# Substitutions in a nanobody against a DUF5395 family protein

## Sequences and site

Target, DUF5395 family protein from Rhodospirillales: MKSDIDMIISHDGEKWIARNDSIAVEGRSFPELDANLVESLRESGRYDGSRLTVFMGFDITTIPSWIHQYAPHYFNRYVHVDV

Starting nanobody (VHH): DVQLVESGGGLVQAGGSLRVSCAASGRTYRIRLVGWFRQAPGKEREFVAAIIRTLGETYYADSVKGRFTISRDSAKNTVYLQMNSLKPEDTAVYYCAAAPHVHFDTLTKPSGYKYWGQGTQVTVSS

In silico complex, binder last:
């Protein structure tokens, strides 16, 4: 699947963080994270009227080792947003 | 819906230290990025430092690295700029600025910030 925006997603023990070289957003749940992402993209002014696909690739180095056996496949995600 | 008030400016001798504060009020839960800018007479407003609220990452202009430290007190909704080894060239009005979203391409530019304080004067005498 082809994405318009690539991001790294991680969890710091309290919240999800998605970032790349351009933006950083956070949320305590995926719905909150995604809502904050949409707001951030709208306020940038670069994507007005665009339908975008955002890939959030998981950074396994930021999670406790005991969940590594599940983490990469479980947390990678595509998010489709209308800006 | 967010108000920023700077305080702590004043007159200090070169080589001295000063801490300026930025108190935020209103809908402060929306703030994700806080920055300090400064403007000397006859010059454009320039970036000084920024802090990303929950990531804790800090950014500094080259001219202040190693001398200035930005920090925050979440209990008081306050951001500080500790200014050490002050030089006459640091004389300016210092502005606190805040944004609801982090955009790294404009983090060091005034256009990346939505809310602004009225400024506090810092004067460094030689």
């Amino acid at each position: 699947m082809k994405s318009d925006i690539d991001m790294i997603i991680s969890h710091d023990g309290e919240k999800w963080i998605a970032r790349n070289d351009s933006i950083a957003v956070e949320g305590r749940s995926f719905p909150e994270l995604d809502a904050n992402l949409v707001e951030s993209l709208r306020e940038s002014g670069r994507y007005d009227g665009s339908r975008l696909t955002v890939f959030m690739g998981f950074d396994i180095t930021t999670i406790p080792s005991w969940i590594h056996q599940y983490a990469p496949h479980y947390f990678n995600r595509y998010v489709h947003v209308d800006v | 819906d967010v108000q920023l008030v700077e305080s702590g400016g004043g007159l200090v001798q070169a080589g001295g230290s000063l801490r300026v504060s930025c108190a935020a009020s209103g809908r402060t839960y929306r703030i994700r990025l806080v920055g300090w800018f400064r403007q000397a007479p006859g010059k454009e407003r320039e970036f000084v430092a920024a802090i990303i609220r929950t990531l804790g990452e800090t950014y500094y202009a080259d001219s202040v690295k190693g001398r200035f430290t930005i920090s925050r007190d979440s209990a008081k909704n306050t951001v500080y700029l500790q200014m050490n080894s002050l030089k006459p060239e640091d004389t300016a009005v210092y502005y606190c600025a805040a944004a609801p979203h982090v955009h790294f391409d404009t983090l060091t530019k005034p256009s990346g910030y939505k809310y602004w304080g009225q400024g506090t004067q810092v004067t460094v005498s030689s």

DUF denotes a domain of unknown function, and the target sequence may be one domain of a larger protein. Each effect described below was read from an interface score computed on a modelled structure; nothing was measured in the laboratory. Both chains are numbered sequentially along the sequences shown, so nanobody positions may differ from antibody numbering schemes.

The modelled site on the target combined strand residues (I17, R19, I23, A24, E26), helix residues (E39, S40, E43, S44) and nearby loop residues (D12, N20, D21, S22, R46). It was therefore a mixed surface, with a small apolar strip bordered by acidic, basic and hydroxyl-bearing side chains.

The starting nanobody met this surface with three loops. In CDR1, R32 lay against target E26. In CDR2, T54 contacted K15 and E26 and hydrogen-bonded to E26, L55 lay against I17, and E57 formed a salt bridge with R19. In CDR3, H101 contacted E39, S40 and E43, while H103 contacted I23, S40 and S44 and its side chain hydrogen-bonded to S40. V102 and F104 made backbone-to-backbone hydrogen bonds with A24 and S22, respectively. The V102 side chain covered A24, and the F104 ring covered D21, S22, I23 and A24.

In every section, the mutant is compared with the parent sequence, meaning the best design up to that point.

## 1. R32K and V102I

The first mutant carried two substitutions. R32 in CDR1 contacted target E26, and V102 in CDR3 contacted A24 through both its side chain and its backbone. R32K kept the positive charge; V102I added one carbon to an apolar side chain.

The pair was predicted to bind more tightly than the starting design, and it became the parent sequence. I102 kept both contacts with A24, whereas K32 had no lasting contact with the target and H103 no longer lay against S40. The larger apolar side chain of I102 may have suited A24, but the two substitutions were not separated.

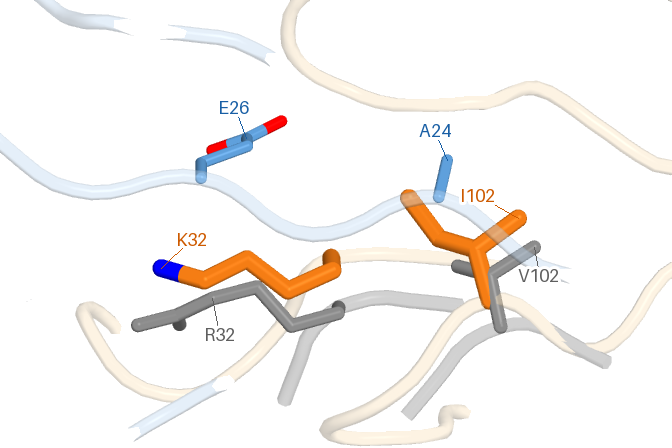
Close-up of R32K and V102I with target residues A24 and E26; old side chains are gray, new ones orange and target residues blue. These views use one predicted model apiece and draw its polar contacts as dashes; the discussion ignores those that don't recur across predictions.

## 2. L55V

L55 in CDR2 lay against target I17. L55V kept the side chain apolar but shortened it.

This mutant scored below the parent sequence, which was retained. The model did not place V55 reliably, so its contacts could not be compared. Poorer reach toward I17 is a plausible reason.

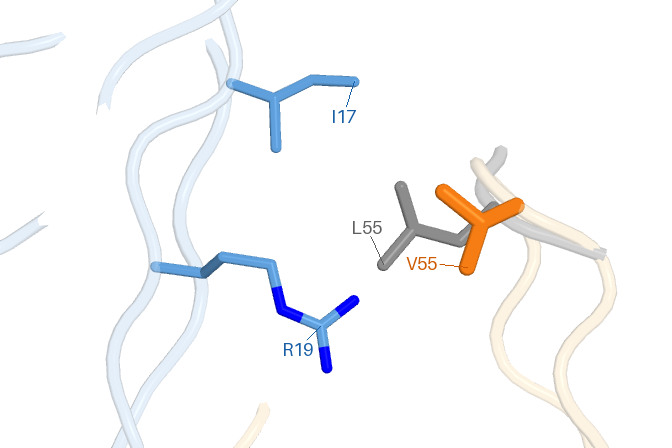
Close-up of L55V with target residues I17 and R19.

## 3. L55I, Y59F and F104S

Three substitutions were combined. L55 contacted I17, Y59 in CDR2 made only a marginal contact with R19, and F104 in CDR3 covered D21, S22, I23 and A24 while its backbone bonded to that of S22. L55I changed the branching of the side chain, Y59F removed a hydroxyl, and F104S replaced an aromatic ring with a small polar group.

The combination was predicted to be strongly harmful, and the parent sequence stood. None of the three new residues had a dependable modelled position. Losing the ring at 104 could have exposed much of the apolar strip, but the mutant does not show which substitution was responsible.

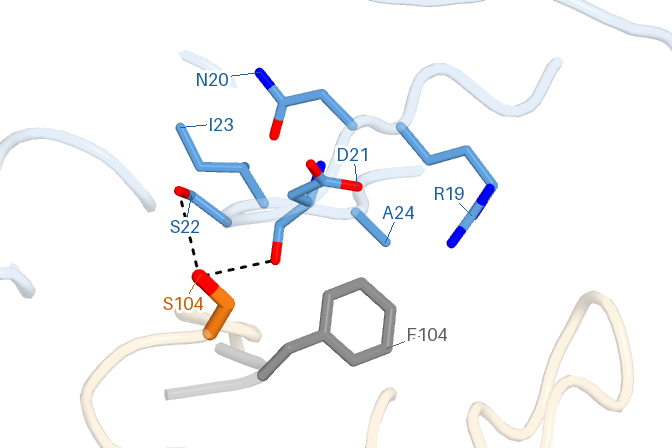
Close-up of F104S with target residues R19, N20, D21, S22, I23 and A24.

## 4. H101P

H101 in CDR3 lay against the target helix at E39, S40 and E43. H101P replaced its polar aromatic ring with a rigid, apolar one.

The mutant scored far below the parent sequence and was not carried forward. The placement of P101 was too uncertain to interpret. Proline cannot offer histidine's polar side chain to this acidic, hydroxyl-bearing surface, which may have contributed.

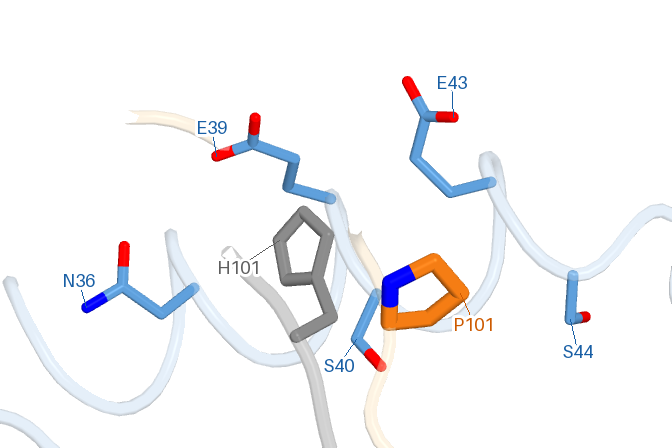
Close-up of H101P with target residues N36, E39, S40, E43 and S44.

## 5. F104Y

F104 covered D21, S22, I23 and A24, with a backbone bond to S22. F104Y retained the aromatic ring and added a hydroxyl group.

It was predicted to bind more weakly, so the parent sequence remained in place. The model left the position of Y104 unresolved. One possibility is that the added polar group was poorly accommodated beside I23 and A24.

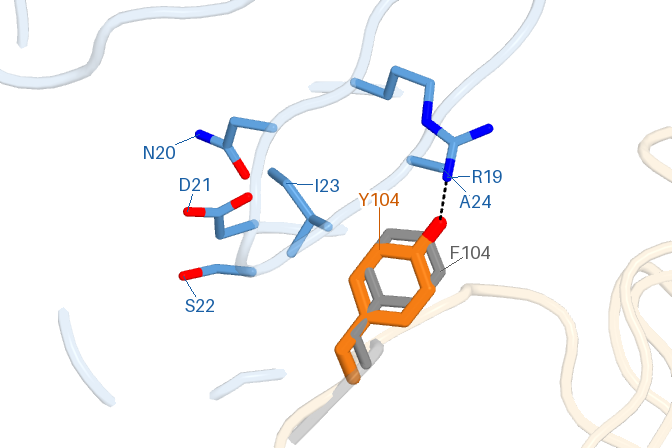
Close-up of F104Y with target residues R19, N20, D21, S22, I23 and A24.

## 6. T54N and H101L

T54 in CDR2 contacted K15 and E26 and hydrogen-bonded to E26; H101 contacted E39, S40 and E43. T54N exchanged one polar side chain for a larger one, while H101L replaced a polar ring with an apolar chain.

Together they were predicted to be severely harmful, and the parent sequence was kept. Neither new residue was placed with confidence. An apolar residue facing E39 and E43 is a likely liability, although T54N may also have contributed.

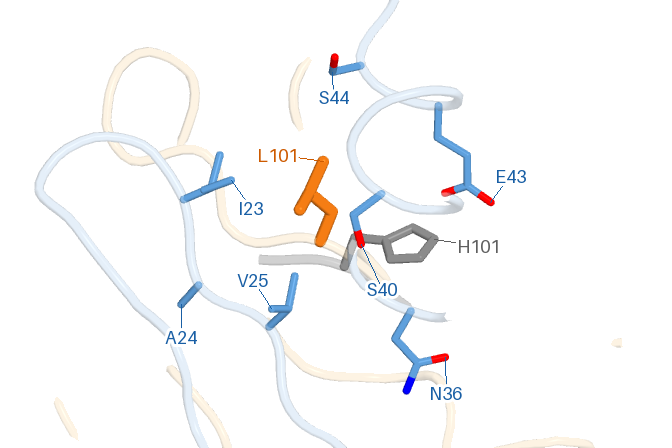
Close-up of H101L with target residues I23, A24, V25, N36, S40, E43 and S44.

## 7. K32Q

K32 had no lasting contact in the parent sequence, although it lay in the loop that had originally met E26. K32Q removed its positive charge but kept a polar side chain.

This mutant scored below its parent and was set aside. That happened even though Q32 contacted E26 and hydrogen-bonded to it. Elsewhere, R30 and R53 gained salt bridges with E39 and E26, and L55 reached R19, while H103 lost its hydrogen bond to S40 and F104 its contact with D21. The contact list does not account for the drop; loss of positive charge near E26 is one possible cause.

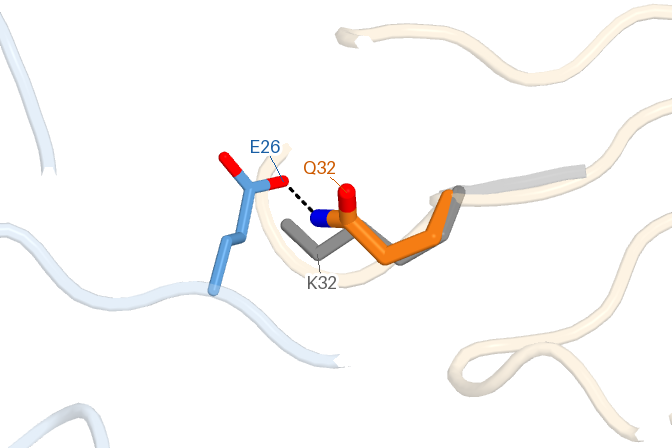
Close-up of K32Q with target residue E26.

## 8. I102V and F104L

I102 contacted A24 through its side chain and backbone. F104 covered D21, S22, I23 and A24 and made its backbone bond to S22. I102V reversed the earlier gain of one carbon, and F104L exchanged the aromatic ring for a smaller apolar chain.

The double mutant was predicted to bind much more weakly, leaving the parent sequence unchanged. No reliable placement emerged for V102 or L104. Reduced apolar coverage of the strip is a reasonable explanation, but the effect cannot be assigned to either position.

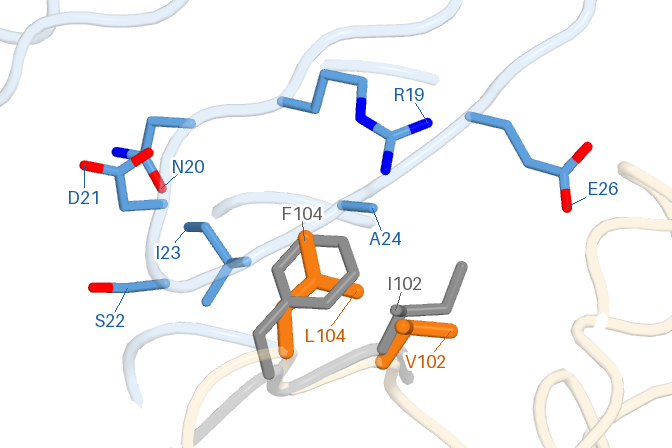
Close-up of I102V and F104L with target residues R19, N20, D21, S22, I23, A24 and E26.

## 9. I102L

I102 again supplied the side-chain and backbone contacts with A24. I102L preserved size and apolar character and changed only where the side chain branched.

The substitution was predicted to be strongly harmful, and I102 was retained. The model gave no dependable view of L102. Because size and polarity were nearly unchanged, side-chain shape may have mattered here.

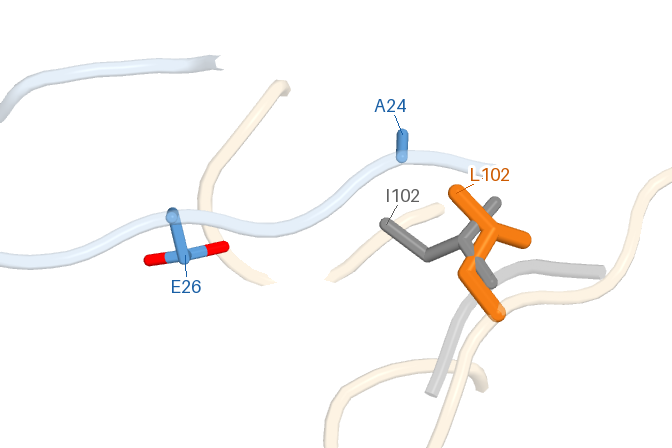
Close-up of I102L with target residues A24 and E26.

## 10. L55A

L55 lay against I17. L55A kept the position apolar but removed most of the side chain.

The mutant scored below the parent sequence, which was kept. A55 had no lasting contact with the target. K32 now lay against E26, but T54 lost its hydrogen bond to E26. The small alanine side chain probably left I17 poorly covered.

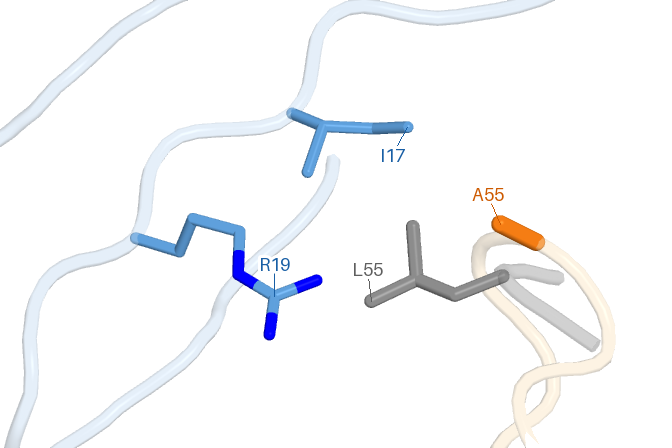
Close-up of L55A with target residues I17 and R19.

## 11. H103L

In the parent sequence, H103 in CDR3 contacted I23, E43 and S44, and its side chain hydrogen-bonded to both the backbone and the side chain of S40. H103L gave up those hydrogen bonds for an apolar side chain.

The substitution was predicted to be helpful, and the mutant became the parent sequence. L103 kept the contacts with I23, E43 and S44, while neighboring H101 gained a hydrogen bond to S40. An apolar side chain may simply have been a better partner for I23.

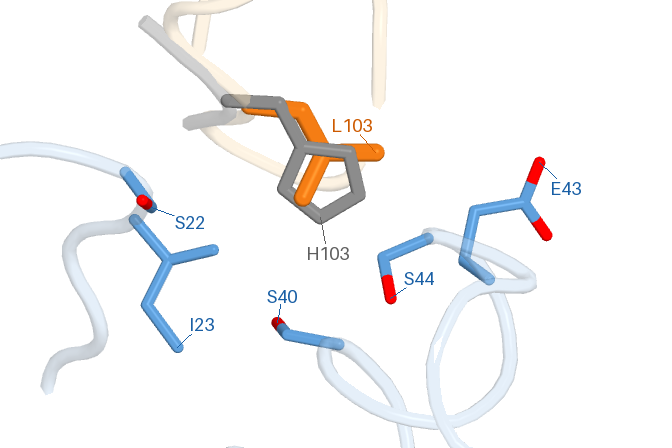
Close-up of H103L with target residues S22, I23, S40, E43 and S44.

## 12. R53H, T54V and P110E

Of these three positions, only T54 touched the target, through a hydrogen bond to E26. R53 in CDR2 and P110 in CDR3 had no lasting contact. R53H changed a strongly basic side chain to a weakly basic one, T54V replaced a hydroxyl with a methyl group, and P110E introduced a negative charge.

The triple mutant scored above its parent and replaced it. V54 contacted K15, I17 and E26, and K32 formed a salt bridge with E26, whereas L55 lost its contact with I17. H53 and E110 remained without lasting contacts. Apolar V54 beside I17 may have helped, but the gain belongs to the set as a whole.

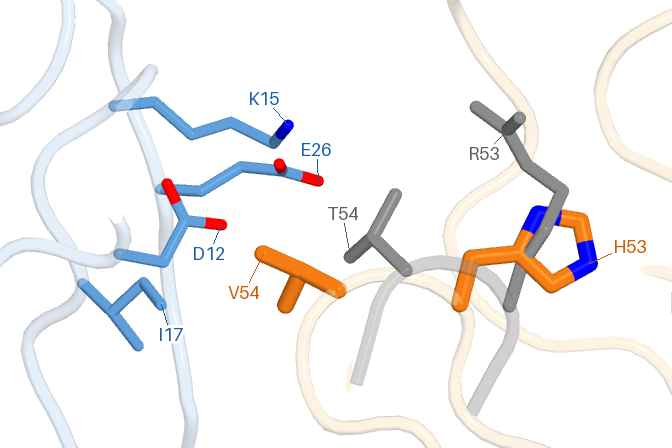
Close-up of R53H and T54V with target residues D12, K15, I17 and E26.

## 13. V54Y, L103F and D105F

V54 contacted K15, I17 and E26; L103 contacted I23, E43 and S44; and D105 in CDR3 only grazed S22. All three substitutions introduced large aromatic rings.

The combination was predicted to bind more weakly, and the parent sequence was retained. Y54 lost I17 but kept K15 and E26, F103 added S40 to its contacts, and F105 reached S22 and R46. L55 also regained I17. Overall, contact increased while the prediction worsened, so the contacts do not explain the result.

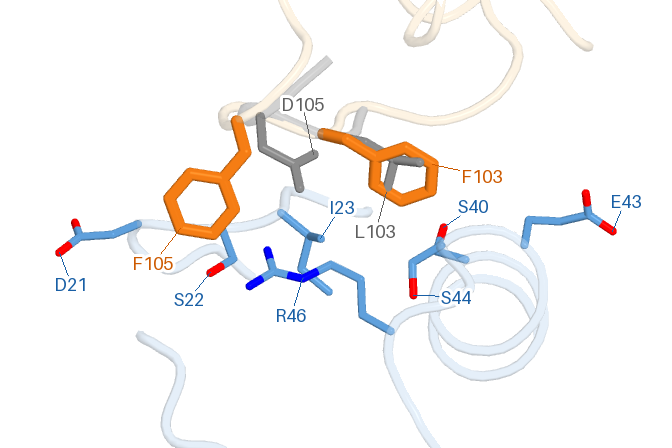
Close-up of L103F and D105F with target residues D21, S22, I23, S40, E43, S44 and R46.

## 14. P100L

P100, next to H101 in CDR3, had no lasting contact with the target. P100L replaced a rigid ring with a flexible apolar chain.

This mutant was predicted to bind more tightly and became the parent sequence. L100 did not touch the target either, and K32 kept its salt bridge with E26 but not its packing against that residue. The contacts offer no explanation; relief from proline's rigidity in the loop is only a possibility.

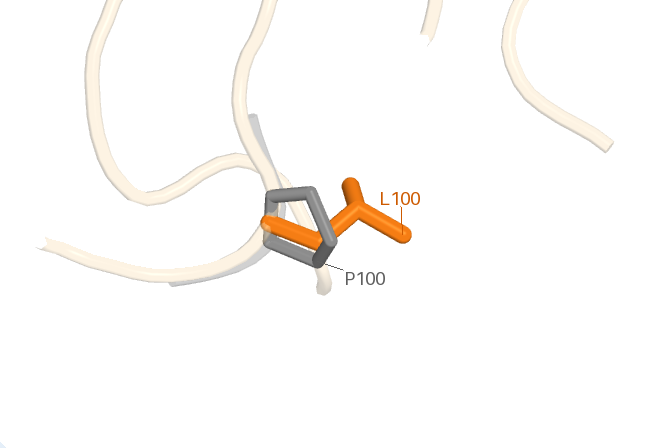
Close-up of P100L, with no target residue close enough to be drawn.

## 15. H101P

H101P was examined again in the altered loop. H101 now contacted E39, S40 and E43 and also hydrogen-bonded to S40.

The mutant again scored far below its parent and was rejected. P101 still lay against S40 and E43 but lost E39 and the hydrogen bond. R30 gained a salt bridge with E39, L100 contacted E39 and E43, and L103 lost E43. These new contacts did not compensate, which is consistent with a need for histidine's polar side chain.

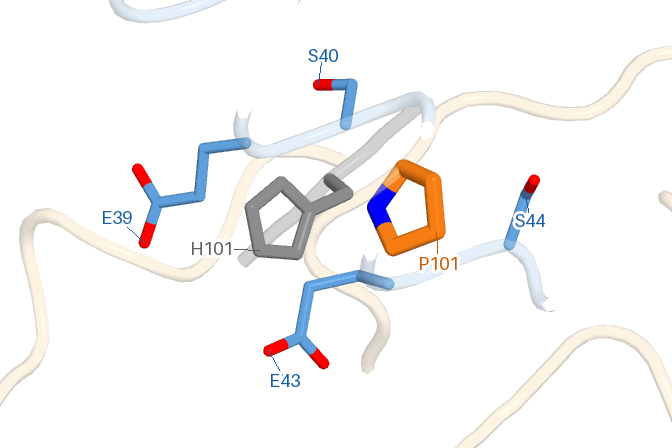
Close-up of H101P with target residues E39, S40, E43 and S44.

## 16. L55D

By this stage L55 made only marginal contacts with I17, R19 and A24. L55D replaced the apolar side chain with a negatively charged one.

The substitution was predicted to be severely harmful, and L55 was kept. D55 did form a salt bridge with R19, but F104 lost its contact with that residue. The cost of placing a charge near I17 and A24 may have outweighed the new ionic contact.

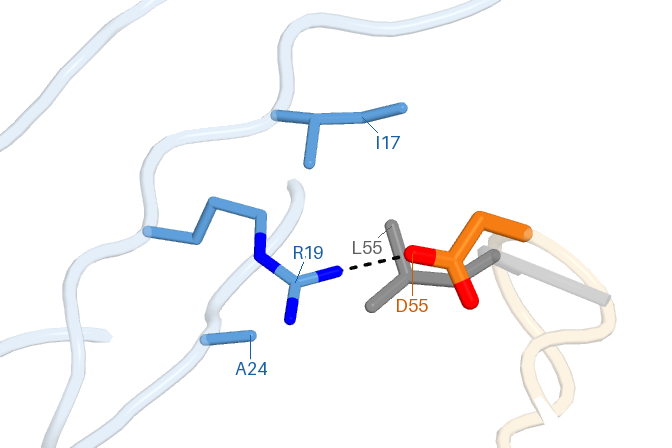
Close-up of L55D with target residues I17, R19 and A24.

## 17. V54S, H101P and I102V

V54 contacted I17 and E26, H101 contacted E39, S40 and E43 with a hydrogen bond to S40, and I102 met A24 through side chain and backbone. The substitutions made position 54 polar, placed proline at 101 and shortened the side chain at 102.

The triple mutant scored far below the parent sequence, which remained in use. S54 exchanged I17 for K15, P101 lost E39 and the hydrogen bond, and V102 kept both contacts with A24. R30 formed salt bridges with E39 and E43, and L100 reached E39, but L103 lost E43. H101P alone had produced a similarly large drop, so it could account for much of this one; the other two effects remain unresolved.

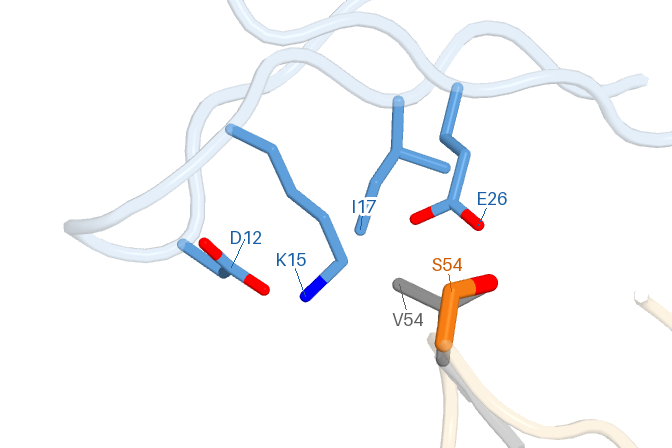
Close-up of V54S with target residues D12, K15, I17 and E26.

## 18. K32R and L55D

K32 formed a salt bridge with E26, and L55 had its marginal contacts with I17, R19 and A24. K32R preserved the positive charge, while L55D again introduced a negative one.

The pair was predicted to bind much more weakly, and the parent sequence was unchanged. R32 kept the salt bridge and also lay against E26. D55 paired with R19, and F104 again lost its contact there. L55D alone had shown the same large loss, so the fuller contact at R32 evidently did not offset it.

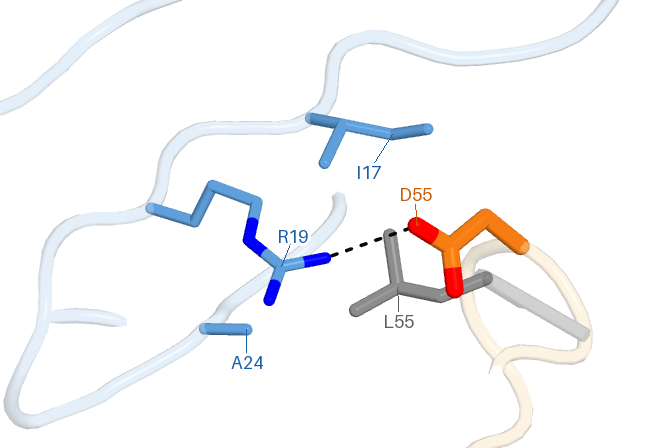
Close-up of L55D with target residues I17, R19 and A24.

## Final design

The overall best was the mutant from section 14. It differed from the starting nanobody by R32K, R53H, T54V, P100L, V102I, H103L and P110E, and it scored far above it.

Final nanobody: DVQLVESGGGLVQAGGSLRVSCAASGRTYRIKLVGWFRQAPGKEREFVAAIIHVLGETYYADSVKGRFTISRDSAKNTVYLQMNSLKPEDTAVYYCAAALHILFDTLTKESGYKYWGQGTQVTVSS

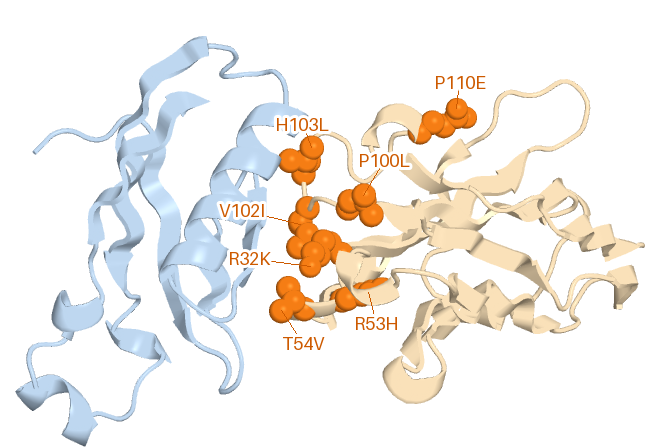
The whole final complex, with the target in pale blue, the binder in pale orange and the side chains that differ from the start shown as orange spheres.

## What this target wants from a binder

The predictions favor a binder whose CDR3 covers the strip around I23 and A24 while also meeting the helix at E39, S40 and E43. Position 104 favored phenylalanine: tyrosine alone scored lower, and serine and leucine appeared only in poor combinations. At 102, isoleucine is the best-supported choice. Leucine was strongly disfavored, while the preference over valine rests on combined substitutions. Leucine at 103 was favored over histidine, and phenylalanine there remains untested on its own.

Position 101 favored histidine, a polar side chain suited to the helix's acidic and hydroxyl groups. Proline was strongly disfavored twice on its own, and leucine fared badly alongside T54N.

In CDR2, leucine at 55 is worth keeping even when its contacts look slight. Valine and alanine scored lower, and aspartate much lower, despite its salt bridge with R19. E57 held a salt bridge with R19 in both the starting and final models, but it was never varied. Valine at 54 suits the surface near I17, though its benefit was never isolated. In CDR1, a positive charge at 32 is favored opposite E26; glutamine scored lower, and lysine versus arginine was not settled.

Leucine at 100 was favored over proline without touching the target, so positions outside the contact surface also deserve attention. The main things to avoid are a charge at 55, proline at 101 and the assumption that more contacts mean a better prediction. Whether any of these nanobodies binds the real protein remains unknown.